# Nanobody edits against a Bradyrhizobium DUF2513 protein

The target is a DUF2513 domain-containing protein from an unclassified Bradyrhizobium.

Target sequence, possibly one domain of the protein: MTRNMDTIRTLLLRLEALPIPTGAPFVLIDGNSEGVKVLADEDPRDLTYHLGLLKDKGLITSPGTNNMDSRIRFSGLSWDGYDFLDSVRDDKIWLKTKGAVERAGGFTLDLIIDLAKGFLKKQIENQTGIKL

Starting nanobody, numbered sequentially rather than by an antibody scheme: QVQLVESGGGLVQPGRSLRLSCAASGYTISTGPSAWYRQAPGKQRELVASIFKGGQTEYADSVKGRFTISRDNGKNTVYLQMNSLKPEDTAVYYCNVRRRGYWGQGTQVTVSS

Predicted starting complex, target first:
């Protein structure tokens, strides 16, 4: 399994949309879960791998300490998760960010966030006329 | 007090179209994602389509190319345009607005020759 930039963004979009029952502290998810796996050709093992990356990087909130069951306790996106997602939410910014990351020869989440925030700042300046 | 009211279902022949509506009150739909789910008799509820906060859409493979999710923020309403309907699309359709996990009563769609 290898890190995939599009999978990270897609999972964050899906997890933002994932229903959590009123009053529940979390839901259990993996790569087979409804709302995590949406397309028939997606590999549940690859999705589970990327969910683990989101948790390990602190982009999602996962209460508890025992991960031996392979399923993740999911209670929402973290502040860093929202910061990342909001930076890359726009498709045009995402395309530019991916292009810049490819020129750098690889990616880290910090590099993705920094590049996306730069492109988002420029887009806001163009739309509003306000220098940021 | 979030309320969701689904409408637009009915009995139609295969190949026909329906447009479902989900009117929301107590929640502004532009502030988060919305989705349509369906549940056929004896089956688990399944995701049909999502519209994310930024306007991106996503569809289950079984409906891709036939169904279109949209929203009208001025009417605070989410839509599902269902074209080329098949008997397999027979289900109760529910809309969901993310943040609360709230569901409406659903609207029945029956596709039968």
């Amino acid at each position: 399994m290898t890190r995939n930039m599009d999978t990270i963004r897609t999972l964050l979009l899906r997890l933002e949309a994932l229903p959590i029952p009123t009053g529940a502290p979390f839901v259990l998810i993996d790569g087979n879960s409804e709302g995590v796996k949406v397309l028939a050709d997606e590999d549940p093992r690859d999705l589970t791998y990327h969910l683990g990356l989101l948790k390990d990087k602190g982009l999602i909130t996962s209460p508890g300490t025992n991960n031996m069951d392979s399923r993740i306790r999911f209670s929402g996106l973290s502040w860093d998760g929202y910061d990342f997602l909001d930076s890359v939410r726009d498709d045009k910014i995402w395309l530019k960010t991916k292009g810049a990351v490819e020129r750098a020869g690889g990616f880290t989440l910090d590099l993705i966030i920094d590049l996306a925030k730069g492109f988002l700042k420029k887009q806001i300046e163009n739309q509003t006329g306000i220098k940021l | 007090q979030v309320q969701l009211v689904e409408s637009g279902g009915g009995l139609v022949q295969p190949g026909r179209s329906l447009r479902l509506s989900c009117a929301a009150s107590g929640y502004t739909i532009s502030t988060g994602p919305s989705a349509w789910y369906r549940q056929a008799p004896g089956k688990q509820r399944e995701l049909v389509a999502s519209i994310f906060k930024g306007g991106q859409t996503e569809y289950a493979d079984s409906v891709k190319g036939r169904f279109t999710i949209s929203r009208d923020n001025g009417k605070n309403t989410v839509y599902l345009q269902m074209n080329s309907l098949k008997p397999e699309d027979t289900a109760v359709y529910y809309c969901n607005v993310r943040r609360r996990g709230y569901w409406g009563q659903g609207t029945q769609v029956t596709v039968s020759s």

All structures and binding effects described here come from computational prediction, not measurement.

## CDR2 and its flank

Step 1 makes the binder edit Phe52→Ile, and the modelled interface deteriorates sharply. In the parent, here the starting design, this CDR2 ring rests against Leu13, Arg14 and Ala17 on a target helix. With isoleucine, the complex can no longer be placed reliably. Both residues are hydrophobic, so the likely difference is shape: a short, branched chain cannot cover the helix as a flat ring does.

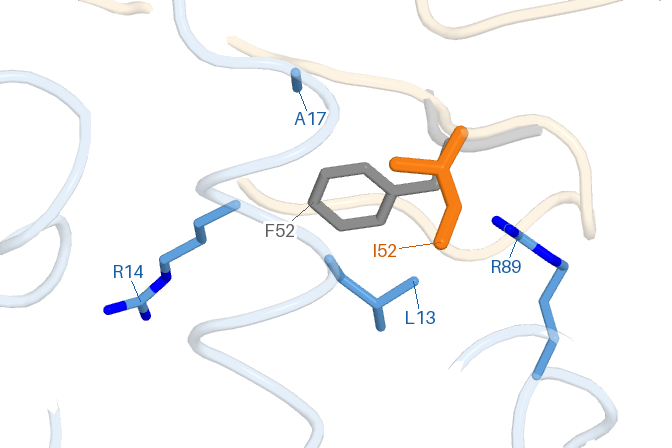
Phe52→Ile on the parent's pose near target Leu13, Arg14 and Ala17, with the old side chain gray, the new one orange and the target's residues blue. Each close-up shows one of several predicted models, with close polar atoms joined by dashes; the description keeps to bonds found in a majority of the models.

Step 2, Gly54→Asp in CDR2, gives a large predicted loss. The glycine only grazes target Arg89, and although a carboxylate could in principle pair with that arginine, no dependable binding mode emerges. The loop may need glycine's small size or its backbone freedom.

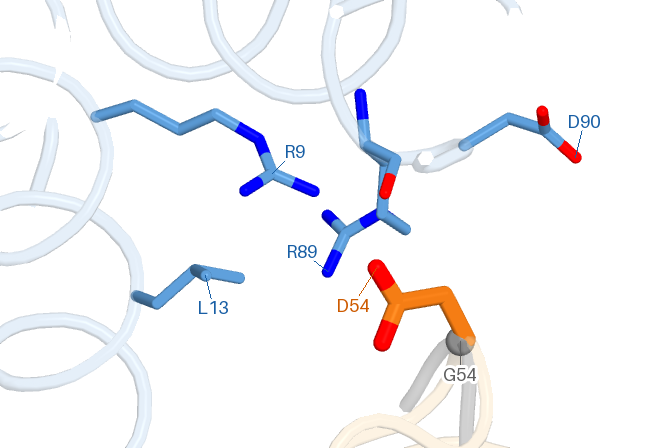
Gly54→Asp on the parent's pose, with target Arg9, Leu13, Arg89 and Asp90.

Step 3 introduces Tyr59→His at the end of CDR2, and the modelled interface improves. Histidine, like tyrosine, makes only marginal contact with target Val38 and Leu39. The new contacts are in the binder's framework, where Leu47 settles against target Glu34 and Asp61 against target Ala40. The smaller ring may let this face sit closer to the target loop, but its own contacts do not explain the gain. This design becomes the parent.

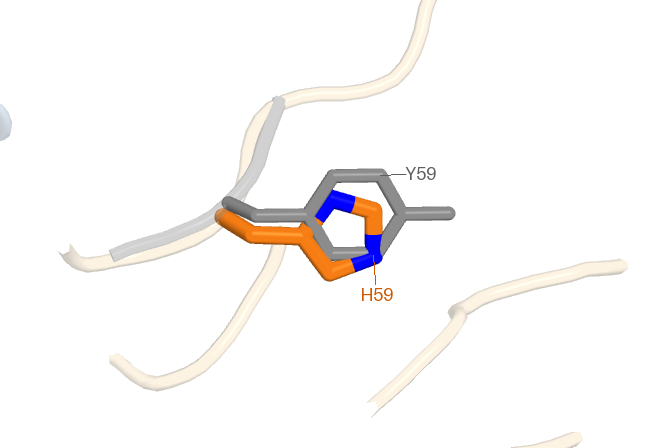
Tyr59→His, with no target residue close enough to be drawn.

Step 4, Phe52→Gly, is predicted to be strongly deleterious. Removing the side chain takes away the surface that covers target Leu13, Arg14 and Ala17, and the docking becomes uncertain. This suggests that the ring is a central anchor.

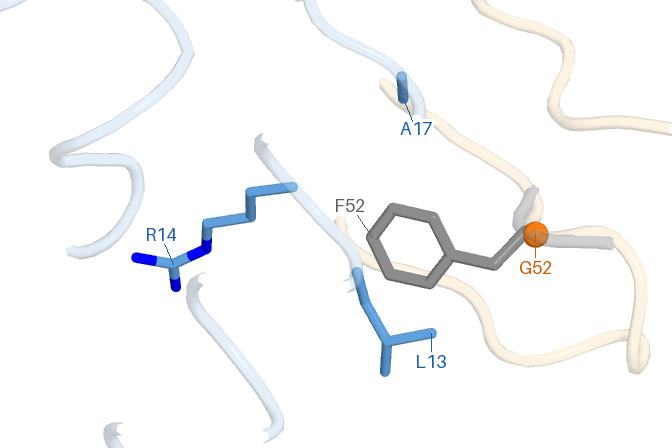
Phe52→Gly on the parent's pose, with target Leu13, Arg14 and Ala17.

Step 5 makes Gly54→Asn, and the result is expected to be a much weaker binder. The light touch on target Arg89 gives way to an unresolved arrangement. Asparagine is close to aspartate in size but neutral, so negative charge alone is unlikely to explain the earlier loss here.

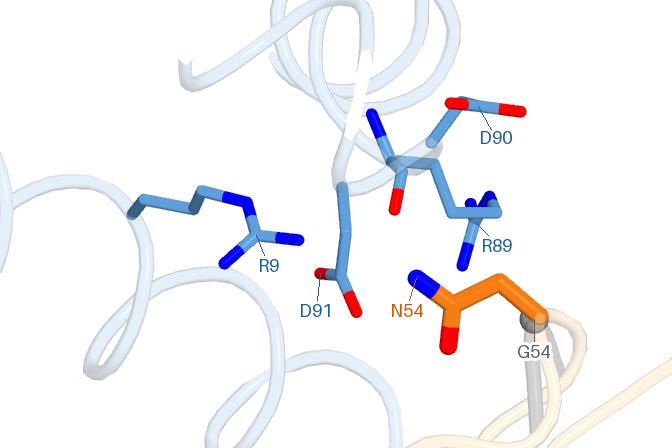
Gly54→Asn on the parent's pose, with target Arg9, Arg89, Asp90 and Asp91.

In step 6, Gly54→Pro brings a steep predicted loss. Again the nanobody has no trustworthy placement. Proline adds bulk near target Arg89, restricts the backbone and removes its amide hydrogen, any of which could disturb a turn built around glycine.

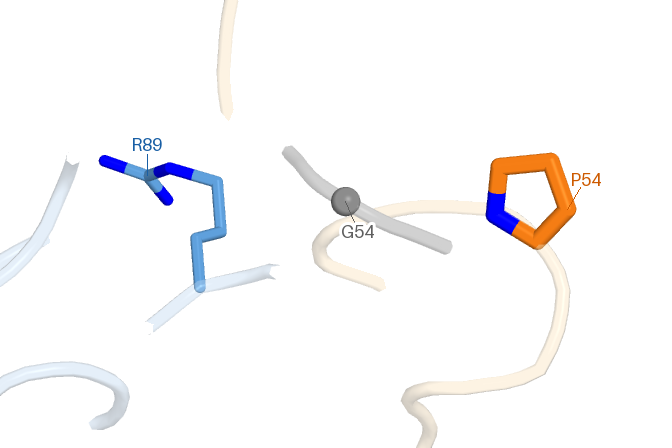
Gly54→Pro on the parent's pose, with target Arg89.

Step 7 applies Phe52→Ile to the His59 parent, and the modelled interface deteriorates severely. As in step 1, exchanging the ring on target Leu13, Arg14 and Ala17 for a branched chain leaves the complex ill defined. The benefit of His59 does not compensate.

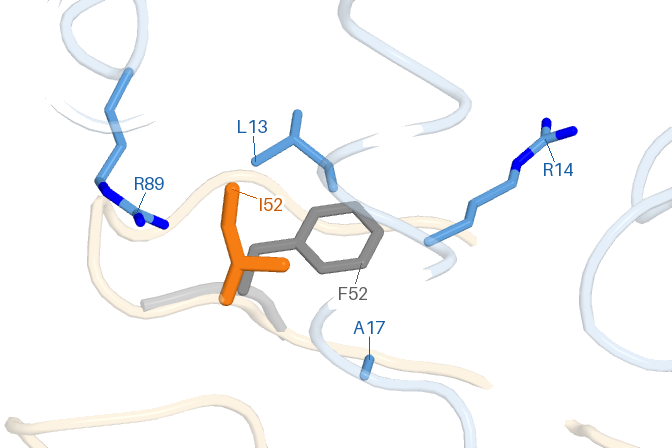
Phe52→Ile on the parent's pose, with target Leu13, Arg14, Ala17 and Arg89.

Step 8, Phe52→Asn, is predicted to be highly deleterious. No convincing complex replaces the ring's contacts with the target helix. A small polar amide is probably a poor partner for the nonpolar surface of target Leu13, Ala17 and the stem of Arg14.

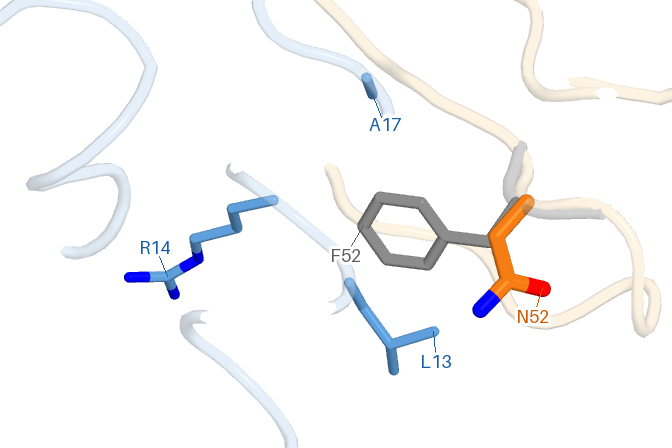
Phe52→Asn on the parent's pose, with target Leu13, Arg14 and Ala17.

## CDR3 and CDR2

Step 9 makes Arg99→Val in CDR3, for a large predicted loss. In the parent, Arg99 forms a main-chain hydrogen bond with the backbone of target Ile20 and also bonds to the backbone of target Ser75. The valine variant cannot be docked with confidence. It retains the main-chain groups, so the loss plausibly reflects arginine's reach and hydrogen-bonding tip, or its influence on the loop's shape.

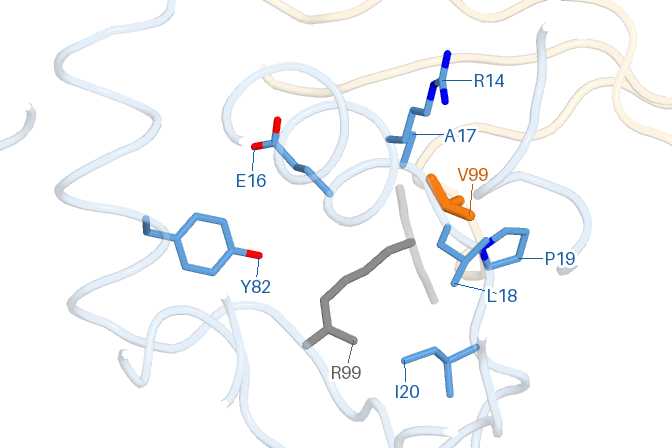
Arg99→Val on the parent's pose, with target Ala17, Leu18, Pro19, Ile20 and Tyr82.

With Gly54→Glu in step 10, the modelled interface deteriorates greatly. A longer acid might reach target Arg89 more easily than aspartate, yet the binding mode is again uncertain. Acidic, neutral and cyclic replacements all fare badly, which points to a need for glycine itself despite its minimal contact.

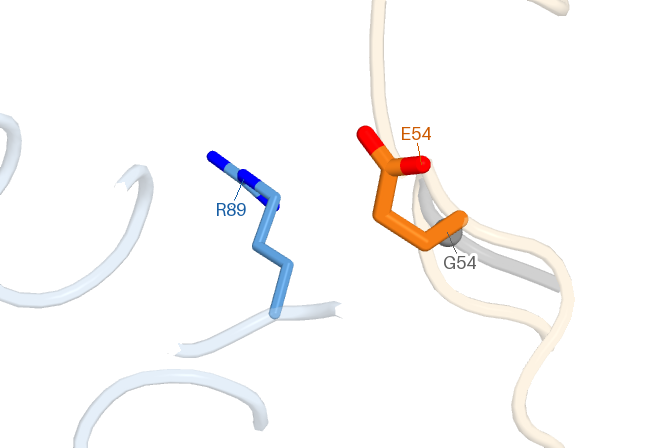
Gly54→Glu, with target Arg89.

Step 11, Arg99→Phe, yields what is expected to be a far weaker binder. Phenylalanine restores much of the bulk that valine lacks, but cannot donate a side-chain hydrogen bond to the backbone of target Ser75, and no reliable complex forms in the model. Size alone appears insufficient beside the target's Ile20 loop.

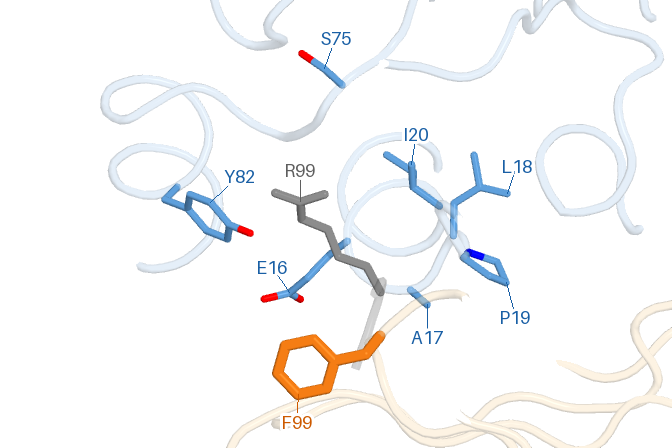
Arg99→Phe on the parent's pose, with target Leu18, Pro19, Ile20, Ser75 and Tyr82.

Step 12 introduces Gln56→Tyr in CDR2 and is predicted to be strongly deleterious. The parent's glutamine hydrogen-bonds to the backbone of target Arg89 and to target Asp91, whereas the tyrosine variant has no well-supported orientation. A flexible amide can adjust to these partners, while a rigid ring probably holds its hydroxyl in the wrong place.

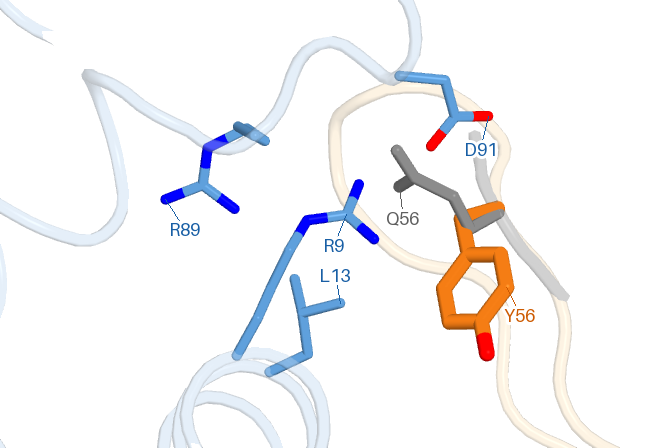
Gln56→Tyr on the parent's pose, with target Arg9, Leu13, Arg89 and Asp91.

In step 13, Phe52→Trp produces a heavy predicted loss. Tryptophan keeps an aromatic face for target Leu13, Arg14 and Ala17, but the docking still becomes unreliable. Since smaller, polar and now larger residues all lose, the site seems to select closely for phenylalanine's size and shape.

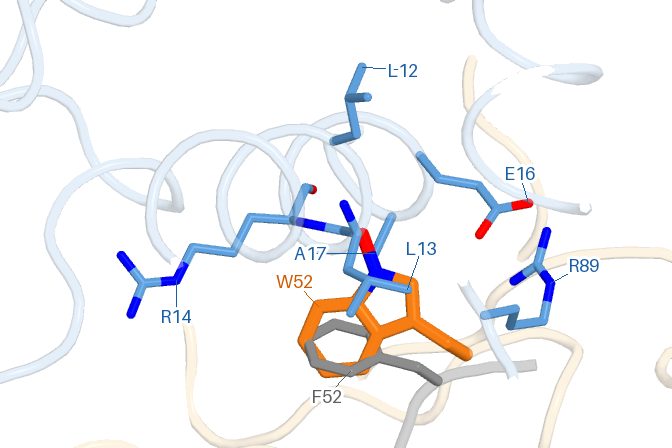
Phe52→Trp, with target Leu13, Arg14, Glu16, Ala17 and Arg89.

Step 14, Lys53→Arg in CDR2, is predicted to be neutral. Both side chains lie against target Arg89, and both place a positive charge near it. The edit apparently preserves the contact without relieving the possible repulsion, and the parent keeps Lys53.

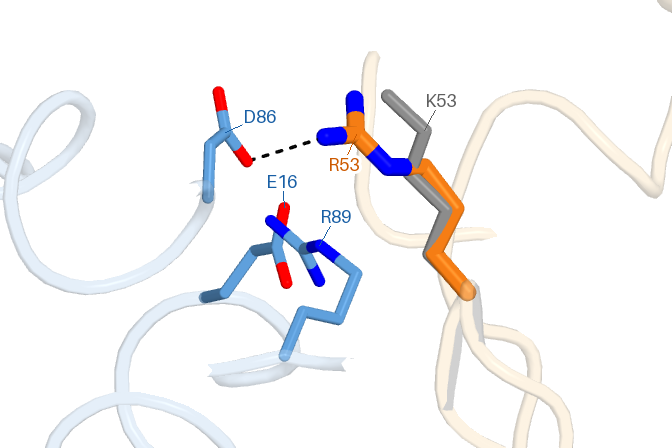
Lys53→Arg, with target Glu16, Asp86 and Arg89.

Step 15 makes Arg100→Asn in CDR3, and the result is expected to be a stronger binder. The backbone of Arg100 hydrogen-bonds to target Thr22, whereas asparagine gives up that bond and only brushes target Ile20. Meanwhile, the neighboring binder residue Arg99 gains close contact with Ile20. A shorter, uncharged side chain may let CDR3 settle against the target loop, outweighing the lost bond. The parent now carries His59 and Asn100.

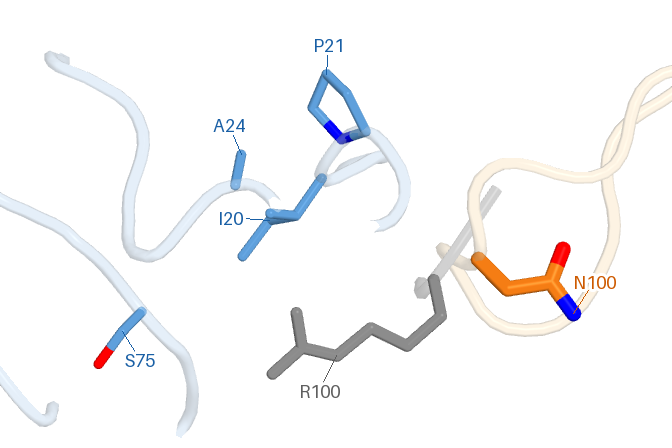
Arg100→Asn, with target Ile20, Pro21, Ala24 and Ser75.

## CDR1 and the CDR2 flank

With Pro33→Met in step 16, the modelled interface deteriorates substantially. This CDR1 proline sits against target Glu16 and Ala17, while methionine keeps only Ala17 and the nanobody shifts. Binder Tyr37 leaves target Pro19, and binder Leu47 loses its backbone hydrogen bond to target Glu34.

The shift brings binder Leu47 against target Val38 and binder Gln56 against target Leu13. It also trades one like-charge pairing for another, as binder Lys53 separates from target Arg89 and binder Glu58 approaches target Glu42. Proline's compact, rigid ring probably helps seat the nanobody on the helix in a way that a long, flexible chain cannot.

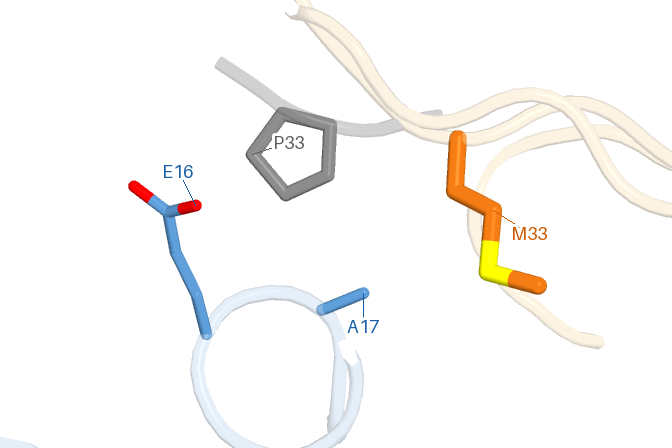
Pro33→Met, with target Glu16 and Ala17.

Step 17, Glu58→Asp in CDR2, is predicted to be deleterious. Aspartate retains both the salt bridge to target Arg14 and the contact with target Val38, so the local contacts do not explain the loss. Elsewhere, binder Arg99 loses its packing against target Ile20. Maintaining the salt bridge with a shorter chain may pull the nanobody slightly out of position, and the parent keeps Glu58.

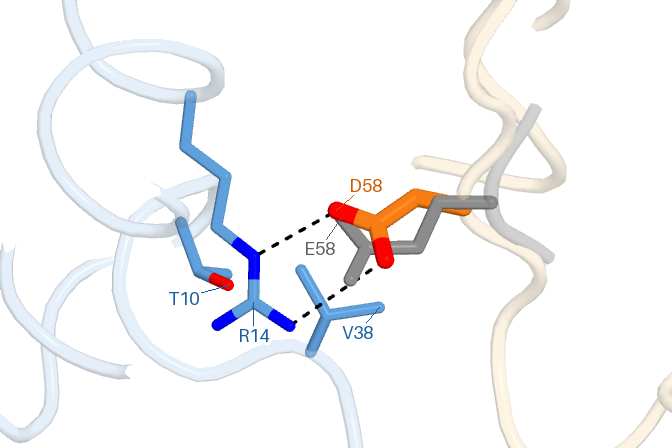
Glu58→Asp, with target Thr10, Arg14 and Val38.

## The resulting complex

The best design carries Tyr59→His + Arg100→Asn. It is expected to be a much stronger binder than the starting nanobody, although its modelled interface is only moderately confident.

Its sequence: QVQLVESGGGLVQPGRSLRLSCAASGYTISTGPSAWYRQAPGKQRELVASIFKGGQTEHADSVKGRFTISRDNGKNTVYLQMNSLKPEDTAVYYCNVRRNGYWGQGTQVTVSS

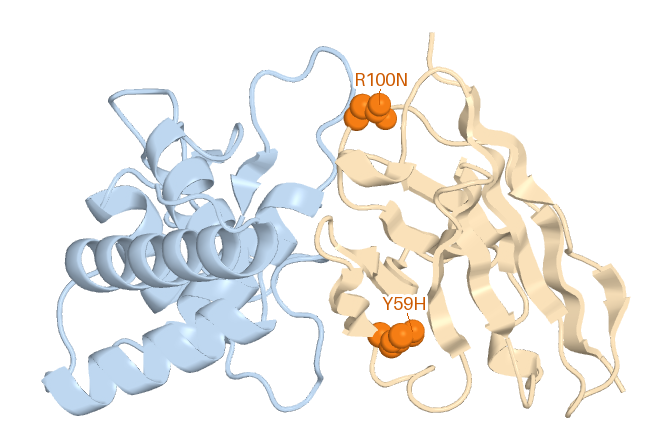
The whole final complex, with the target pale blue, the binder pale orange and the side chains that differ from the start as orange spheres.

## What the target wants from a binder

On the target helix bearing Leu13, Arg14, Glu16 and Ala17, the predictions favor a close steric fit: phenylalanine at binder position 52 and a compact proline at 33. They also favor an acid at 58 to pair with target Arg14, with glutamate's length preferred to aspartate's.

Near target Arg89 and Asp91, the models favor glycine at binder position 54 and glutamine's flexible amide at 56. Lysine and arginine serve about equally at 53. Along the target loop from Leu18 to Ile20, they favor arginine at binder position 99, which supplies packing and a backbone hydrogen bond.

The binder's framework completes the modelled interface, with Tyr37 and Trp103 against target Pro19, Leu47 bonded to target Glu34, and Asp61 against target Leu39 and Ala40. These positions are not edited, so their preferences remain untested.

The predictions argue against resizing Phe52, adding a side chain at Gly54, lengthening Pro33, placing a bulky ring at Gln56 or making Arg99 hydrophobic. They favor smaller polar residues at two peripheral binder positions, His59 and Asn100, where the predicted gains coincide with closer packing by neighboring residues.